# Nanobody substitutions against a Kutzneria LuxR-family regulator

The starting design was a 116-residue nanobody (VHH) modelled against a LuxR-family transcriptional regulator from Kutzneria sp., annotated as a maltose regulon positive regulatory protein. The structures and binding effects described here were all computed, and none was measured.

Target sequence: MLDVGAARTAPCHDPAKPSVPRTPLEELSEREDEIARLVARGLTNRQVATHLGISPHTVNFHLRRIFRKLSITTRVRLGHLIAQVDSEHGTPVSR

Starting nanobody: QVQLQESGGGLVQAGGSLRLSCAASGNTSSINYYGWYRQAPGKEREFVAGIRGGLTLYADSVKGRFTISRDNAKNTVYLQMNSLKPEDTAVYYCAARIRGENDHYWGQGTQVTVSS

Modelled complex:
């Protein structure tokens, strides 16, 4: 008759709150999200830098992190994430 | 706190379309992510589509058929489902996450049934 008291900790998967993995979108920082949205709309690194009051080098640094978190390799692939919602330009691809 | 209310589910024949809605209320200004998830009987809840800012992501099984969108003025997120298949049959849940929190807020779900 032991073990019942352990129910007070919220360790594993509260049955009333389904546990789902975070998506890559949820892993972006707020700054990364802001930069990704501007780049996906077609702004150059310089234009993004001017818009945000930071250097183009800093923009590029964040873009490399964004690409890693979203598992993509190019700005064109980043634009497909928005284009899939607004214009259906590209064929959906896994990756 | 945030409350989510799904609507728009129903019965539809294969090849048909449905549009789900998720209305958010409460502390909606702090929400930074919305997602649609689904759960078929006996299966785990799975990701369908998500939106953050202007960026979207889709599960491979629904790419090209489903579209997530958002109307900020109405605090409402939509899932347009086209070319529906029997395997899309599930309870569809809207989820939201508040900036800085780890857990998702969930709606009560809306049933989608696709008959062949």
């Amino acid at each position: 008759m032991l073990d019942v008291g352990a129910a007070r900790t919220a360790p594993c998967h509260d049955p009333a709150k389904p546990s789902v993995p975070r998506t890559p979108l949820e892993e972006l920082s707020e700054r990364e999200d802001e930069i990704a949205r501007l780049v996906a709309r077609g702004l150059t690194n310089r234009q993004v830098a001017t818009h945000l009051g930071i250097s183009p080098h800093t923009v590029n640094f964040h873009l490399r992190r964004i690409f890693r978190k979203l598992s993509i390799t190019t700005r064109v692939r980043l634009g497909h994430l928005i284009a899939q919602v607004d214009s259906e330009h590209g064929t959906p691809v896994s990756r | 706190q945030v409350q989510l209310q799904e609507s728009g589910g129903g019965l539809v024949q294969a090849g048909g379309s449905l549009r789900l809605s998720c209305a958010a209320s409460g502390n909606t200004s702090s929400i930074n992510y919305y997602g649609w998830y689904r759960q078929a009987p006996g299966k785990e809840r799975e990701f369908v589509a998500g939106i953050r800012g202007g960026l979207t992501l889709y599960a491979d099984s629904v790419k090209g058929r489903f579209t997530i969108s958002r109307d900020n003025a109405k605090n409402t997120v939509y899932l347009q489902m086209n070319s529906l298949k029997p395997e899309d049959t599930a309870v569809y849940y809207c989820a939201a996450r508040i900036r800085g929190e780890n857990d998702h807020y969930w709606g009560q779900g809306t049933q989608v049934t696709v008959s062949s």

Numbering is sequential along each chain, not by an antibody scheme. The nanobody's CDR2 lay against the target's Leu25, Asp33, Leu78 and Leu81, while CDR3 made polar contacts with target Arg22, Glu26 and Glu30. Tyr33 of CDR1 also rested on Glu26, and framework side chains covered the target loop bearing Pro18, Val20 and Thr23.

## 1. R52L

R52L lowered predicted affinity sharply from that of the starting design. In CDR2, Arg52 had formed a salt bridge with target Asp33 and hydrogen-bonded to the backbone of target Leu25 and Leu28. Leucine can do neither, which probably explains why the mutant could not be placed reliably.

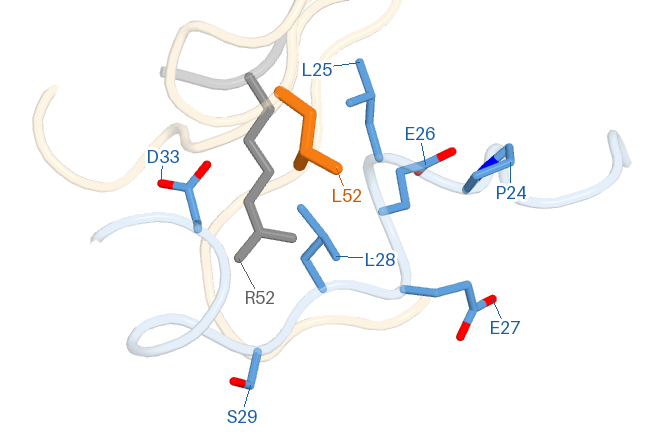
R52L near target Leu25, Leu28 and Asp33, with the old side chain gray, the new one orange and target residues blue. The close-ups each come from a single predicted structure, whose polar contacts are dashed; a bond that most other predictions lack is treated as absent in the text.

## 2. L57V

With L57V, the modelled interface deteriorated. The nanobody's Leu57 had rested on Pro24 and Leu25 of a target helix. The shorter valine kept only Leu25 and the pose shifted, suggesting that leucine's reach mattered.

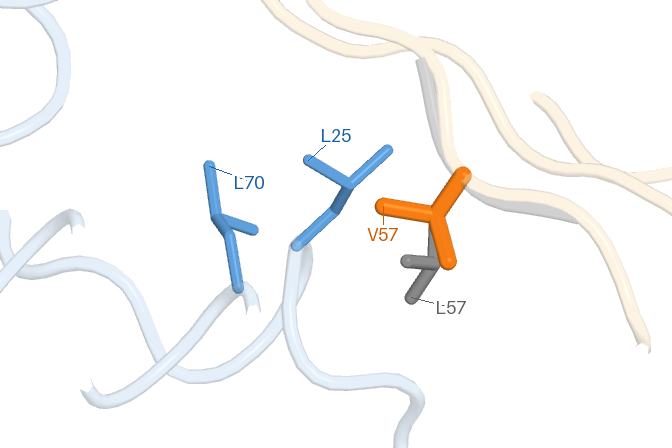
L57V with target Leu25 and Leu70.

## 3. L57R

L57R caused a steep fall in predicted affinity. No dependable binding mode emerged, so arginine's contacts were unknown. A long, charged side chain was presumably a poor partner for the target's nonpolar Pro24 and Leu25.

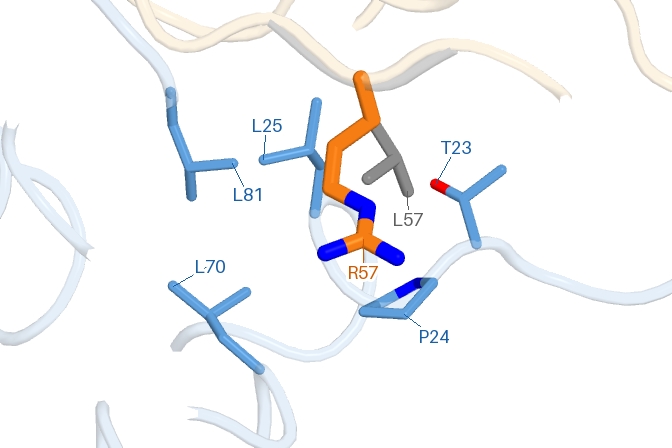
L57R beside target Pro24, Leu25 and Leu81.

## 4. L55K

The L55K substitution made the modelled interface much worse. Leu55 of CDR2 had nestled against the target's Leu25, Leu78 and Leu81, and with lysine the nanobody's position became uncertain. Burying a charge among leucines is costly, and was the likely cause.

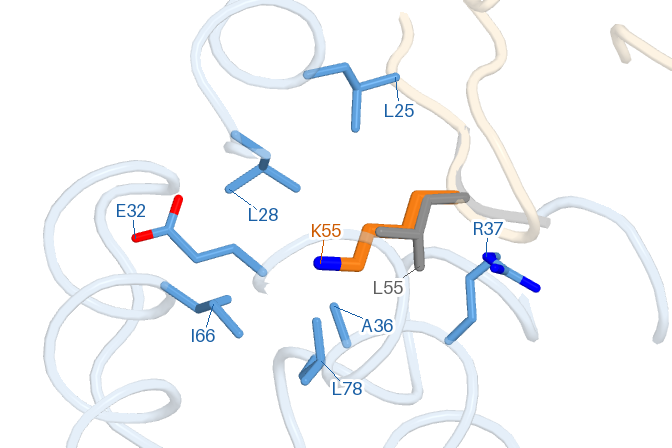
L55K among target Leu25, Ala36 and Leu78.

## 5. L57F

For L57F, predicted affinity dropped heavily, and no trustworthy pose was found. Phenylalanine is hydrophobic, but its rigid ring may not have fitted against target Pro24 and Leu25. Taken with valine and arginine, this suggested a site selective for shape as well as nonpolar character. The starting design remained the running best.

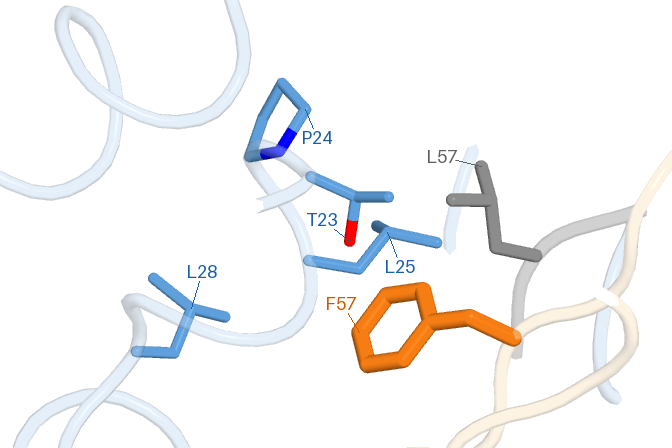
L57F next to target Thr23, Pro24 and Leu25.

## 6. G54V

G54V raised predicted affinity. Gly54 of CDR2 had only grazed target Arg37 and Ile82, whereas valine packed against Arg37 and made a backbone-to-backbone hydrogen bond with target Ala83. The added side chain may have filled spare room and steadied the loop. This mutant became the running best.

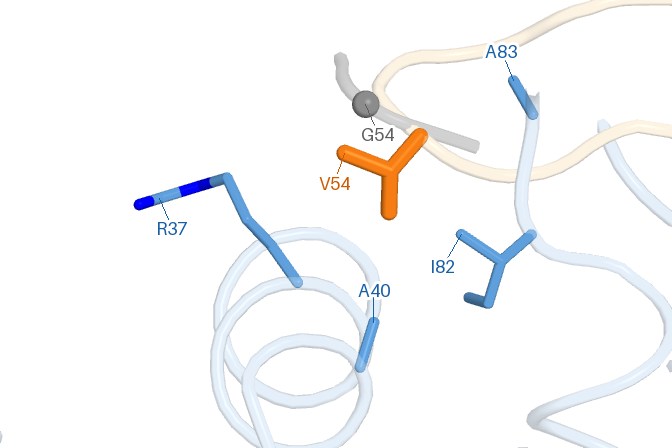
G54V with target Arg37, Ile82 and Ala83.

## 7. R52F+L55I

Under R52F+L55I, the modelled interface deteriorated severely, leaving no reliable pose. Phenylalanine could not replace Arg52's bonds to target Asp33 and the nearby backbone, while isoleucine reshaped the side chain that had met target Leu25, Ala36, Leu78 and Leu81. Given R52L, losing the arginine might have been enough, but the isoleucine's effect was not isolated.

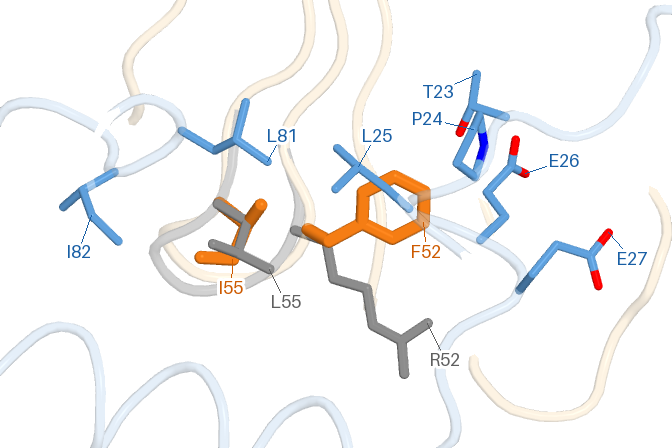
R52F+L55I near target Leu25, Leu81 and Ile82.

## 8. Y33D

Y33D sent predicted affinity far below that of the running best. The nanobody's Tyr33 had lain against target Leu25 and Glu26, and the mutant had no well-defined placement. Aspartate removed the ring and brought a negative charge towards Glu26, either of which could have been responsible.

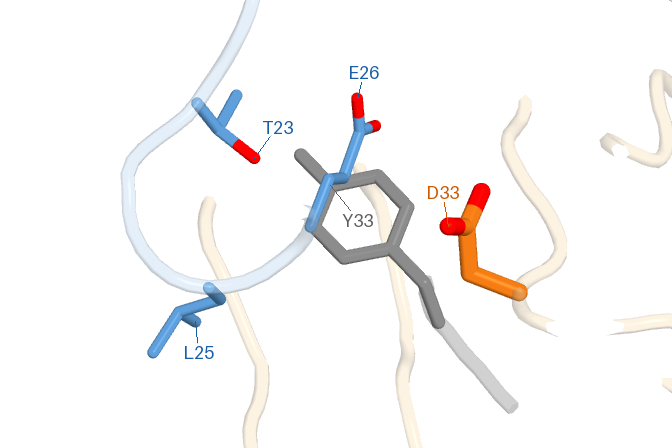
Y33D beside target Thr23, Leu25 and Glu26.

## 9. N102Q

After N102Q, predicted affinity was essentially unchanged. Asn102 of CDR3 had hydrogen-bonded to target Arg22, which the longer glutamine merely brushed. That bond apparently contributed little, and the substitution was not kept.

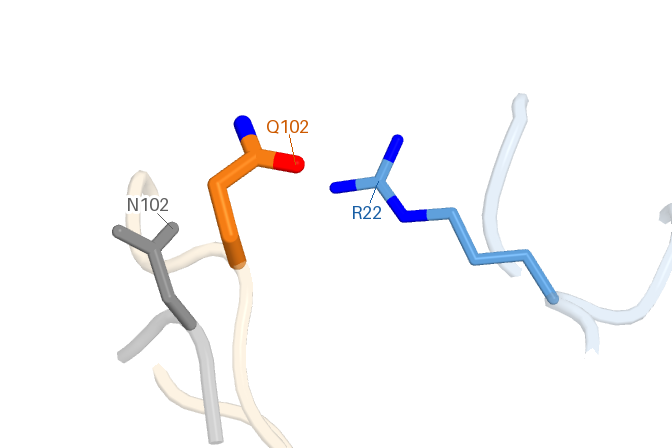
N102Q with target Arg22.

## 10. G53D

The modelled interface improved greatly with G53D. Gly53 of CDR2 had scarcely reached target Asp33; the new aspartate packed on target Arg37 and formed a salt bridge with it. The nanobody's Val54 also gained contact with target Ala36. These gains seemed to outweigh the closeness of the like-charged Asp33, perhaps because the neighbouring Arg52 offset it. The running best now carried G53D+G54V.

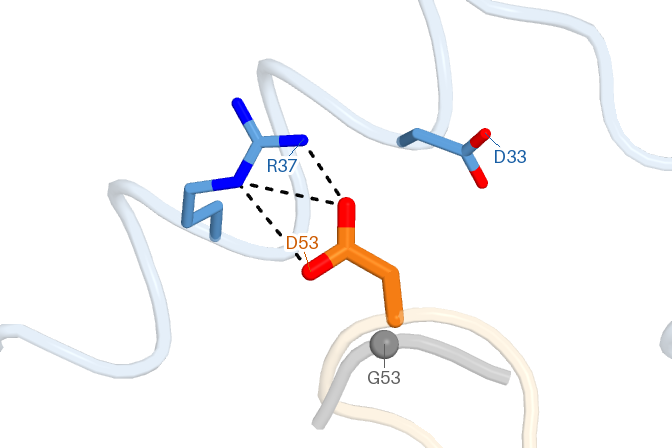
G53D with target Asp33 and Arg37.

## 11. N102D

N102D left the modelled interface about as good as before. The nanobody's hydrogen bond to target Arg22 became a salt bridge, but the mutant was not carried forward. Along with the glutamine result, this suggested that the side chain here mattered little, possibly because water competed for these polar groups.

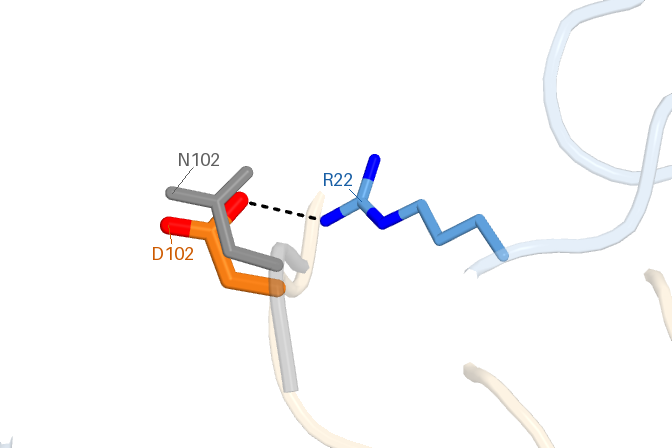
N102D with target Arg22.

## 12. T56A+H104Y

Predicted affinity rose with T56A+H104Y. In CDR2, alanine kept the backbone-to-backbone hydrogen bond with target Leu81 but gave up threonine's side-chain bond to that backbone and its packing on target Ala83. In CDR3, tyrosine did what histidine had done, lying on target Val20 and Glu26 and hydrogen-bonding to Glu26.

Elsewhere, the nanobody's Tyr33, Ile51 and Asp53 gained packing on target Thr23, Ala83 and Asp33, respectively. Its Arg52 and Trp106 lost hydrogen bonds to the backbone of target Leu25 and Pro18, and its Val54 left target Ala40. This mixed exchange did not clearly explain the gain, and neither substitution could be credited alone. Both joined the running best.

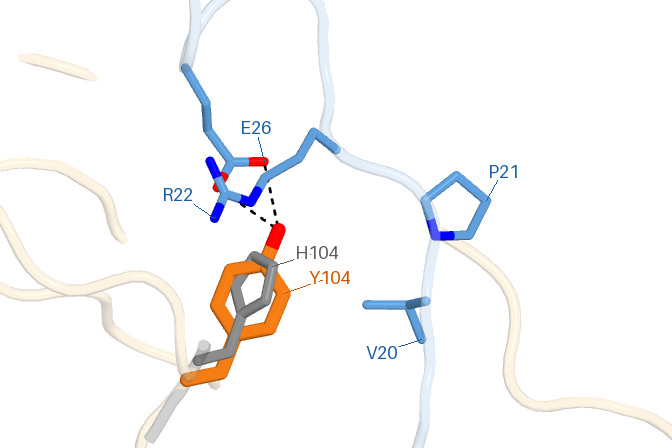
H104Y with target Val20, Arg22 and Glu26.

## 13. I98L+N102D

I98L+N102D made no real difference to predicted affinity. Neither isoleucine nor leucine at CDR3 position 98 touched the target consistently. Asp102 again formed a salt bridge with target Arg22 and retained a backbone hydrogen bond to it, in keeping with a tolerant position. Neither substitution was adopted.

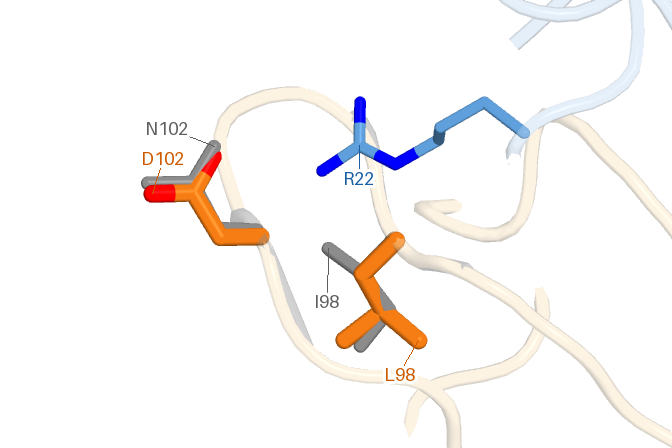
I98L+N102D with target Arg22.

## 14. N32R+Y33K

With N32R+Y33K in CDR1, the modelled interface worsened drastically. Asn32 had made no lasting contact, while Tyr33 had covered target Thr23 and Glu26. Although positive charges might seem suited to Glu26, no credible pose resulted. Loss of the ring, shared with Y33D, was a plausible cause, though Arg32 may have contributed.

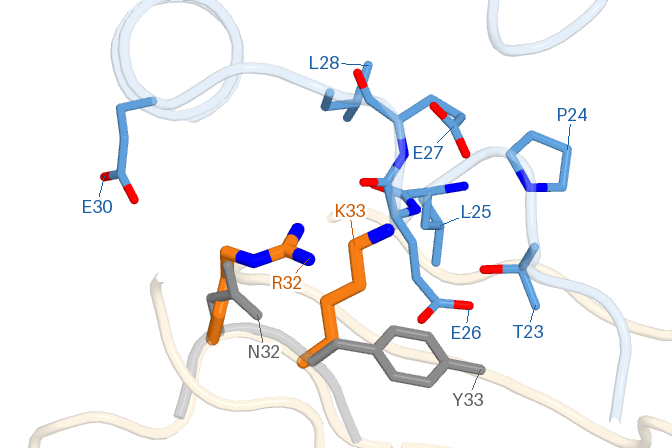
N32R+Y33K near target Thr23, Glu26 and Glu30.

## 15. I51V

I51V brought a large fall in predicted affinity. Ile51 of CDR2 had packed on target Ala83, but valine only skimmed Ala83 and Leu25. The nanobody's Ala56 picked up contact with Ala83, while its Asn72 and Asn102 lost backbone hydrogen bonds to target Asp86 and Arg22. Removing a single carbon may therefore have unsettled the wider fit, and isoleucine was retained.

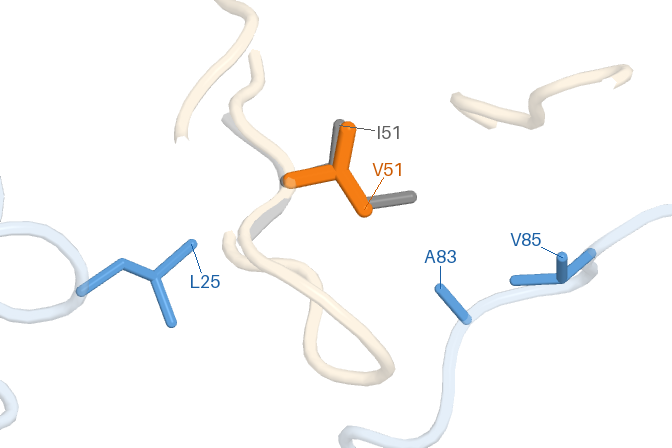
I51V with target Leu25, Ala83 and Val85.

## 16. D53G+L55W

D53G+L55W degraded the modelled interface substantially. Glycine surrendered the salt bridge with target Arg37 and only grazed target Val85. Tryptophan kept leucine's contacts with target Ala36, Leu78, Leu81 and Ile82 and added Ala40. The nanobody's Arg52 also regained its bond to the target's Leu25 backbone, and its Ala56 met target Ala83. The extra contacts probably could not make up for the lost aspartate, although tryptophan's own effect remained unknown.

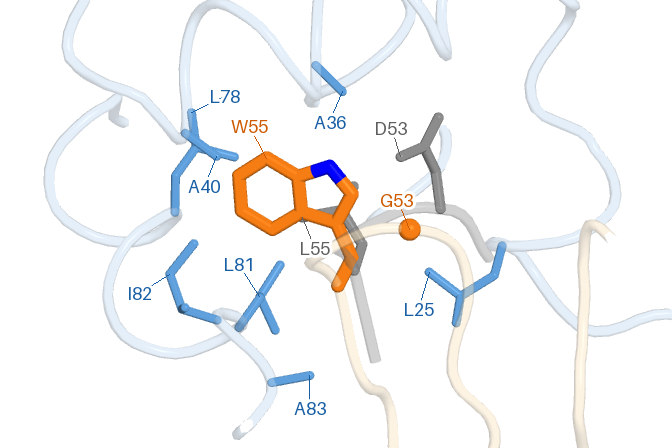
D53G+L55W among target Ala36, Ala40, Leu78, Leu81 and Ile82.

## The final design

The best design overall was mutant 12, carrying G53D+G54V+T56A+H104Y. Its interface was modelled with confidence, and its predicted affinity was far above the starting design's.

Final nanobody: QVQLQESGGGLVQAGGSLRLSCAASGNTSSINYYGWYRQAPGKEREFVAGIRDVLALYADSVKGRFTISRDNAKNTVYLQMNSLKPEDTAVYYCAARIRGENDYYWGQGTQVTVSS

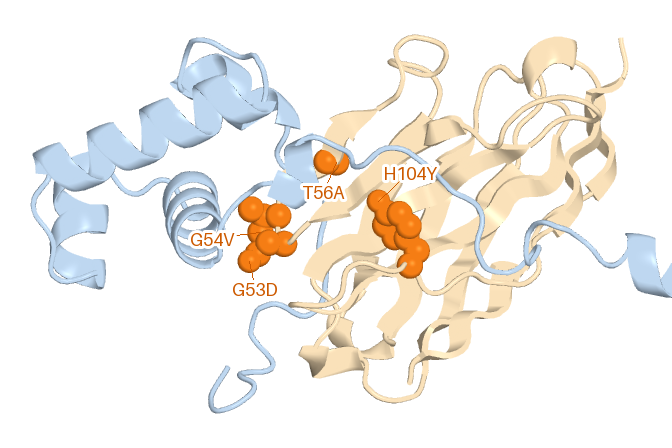
The whole final complex, with the target pale blue, the nanobody pale orange and side chains that differ from the start as orange spheres.

## What the target wants from a binder

The predictions favored a CDR2 that combined complementary charges with closely fitted aliphatic side chains. Arg52 paired with target Asp33, and Asp53 with target Arg37. Val54 rested on the target's Ala36 and Arg37, Ile51 on its Ala83, and Leu55 and Leu57 on the nonpolar surface around its Pro24, Leu25, Leu78 and Leu81. In CDR1, the models preferred keeping the Tyr33 ring over target Thr23 and Glu26. Ala56 and Tyr104 were favored as a pair.

Other contacts in the final model went untested. In CDR3, Arg97 and Arg99 formed salt bridges with target Glu26 and Glu30. Framework residues Tyr37, Arg45, Phe47 and Trp106 covered the target loop from Pro18 to Thr23, and the nanobody's Ser69 to Asn72 ran alongside target Gln84 to Asp86. Positions 98 and 102 of the nanobody tolerated the conservative changes tried, without gain.

The predictions argued against replacing the nanobody's Arg52 with a hydrophobic residue, putting positive charge at 55 or 57, or trading Tyr33 for a charged side chain. They also disfavored shortening Ile51 or Leu57 to valine, and placing phenylalanine at 57.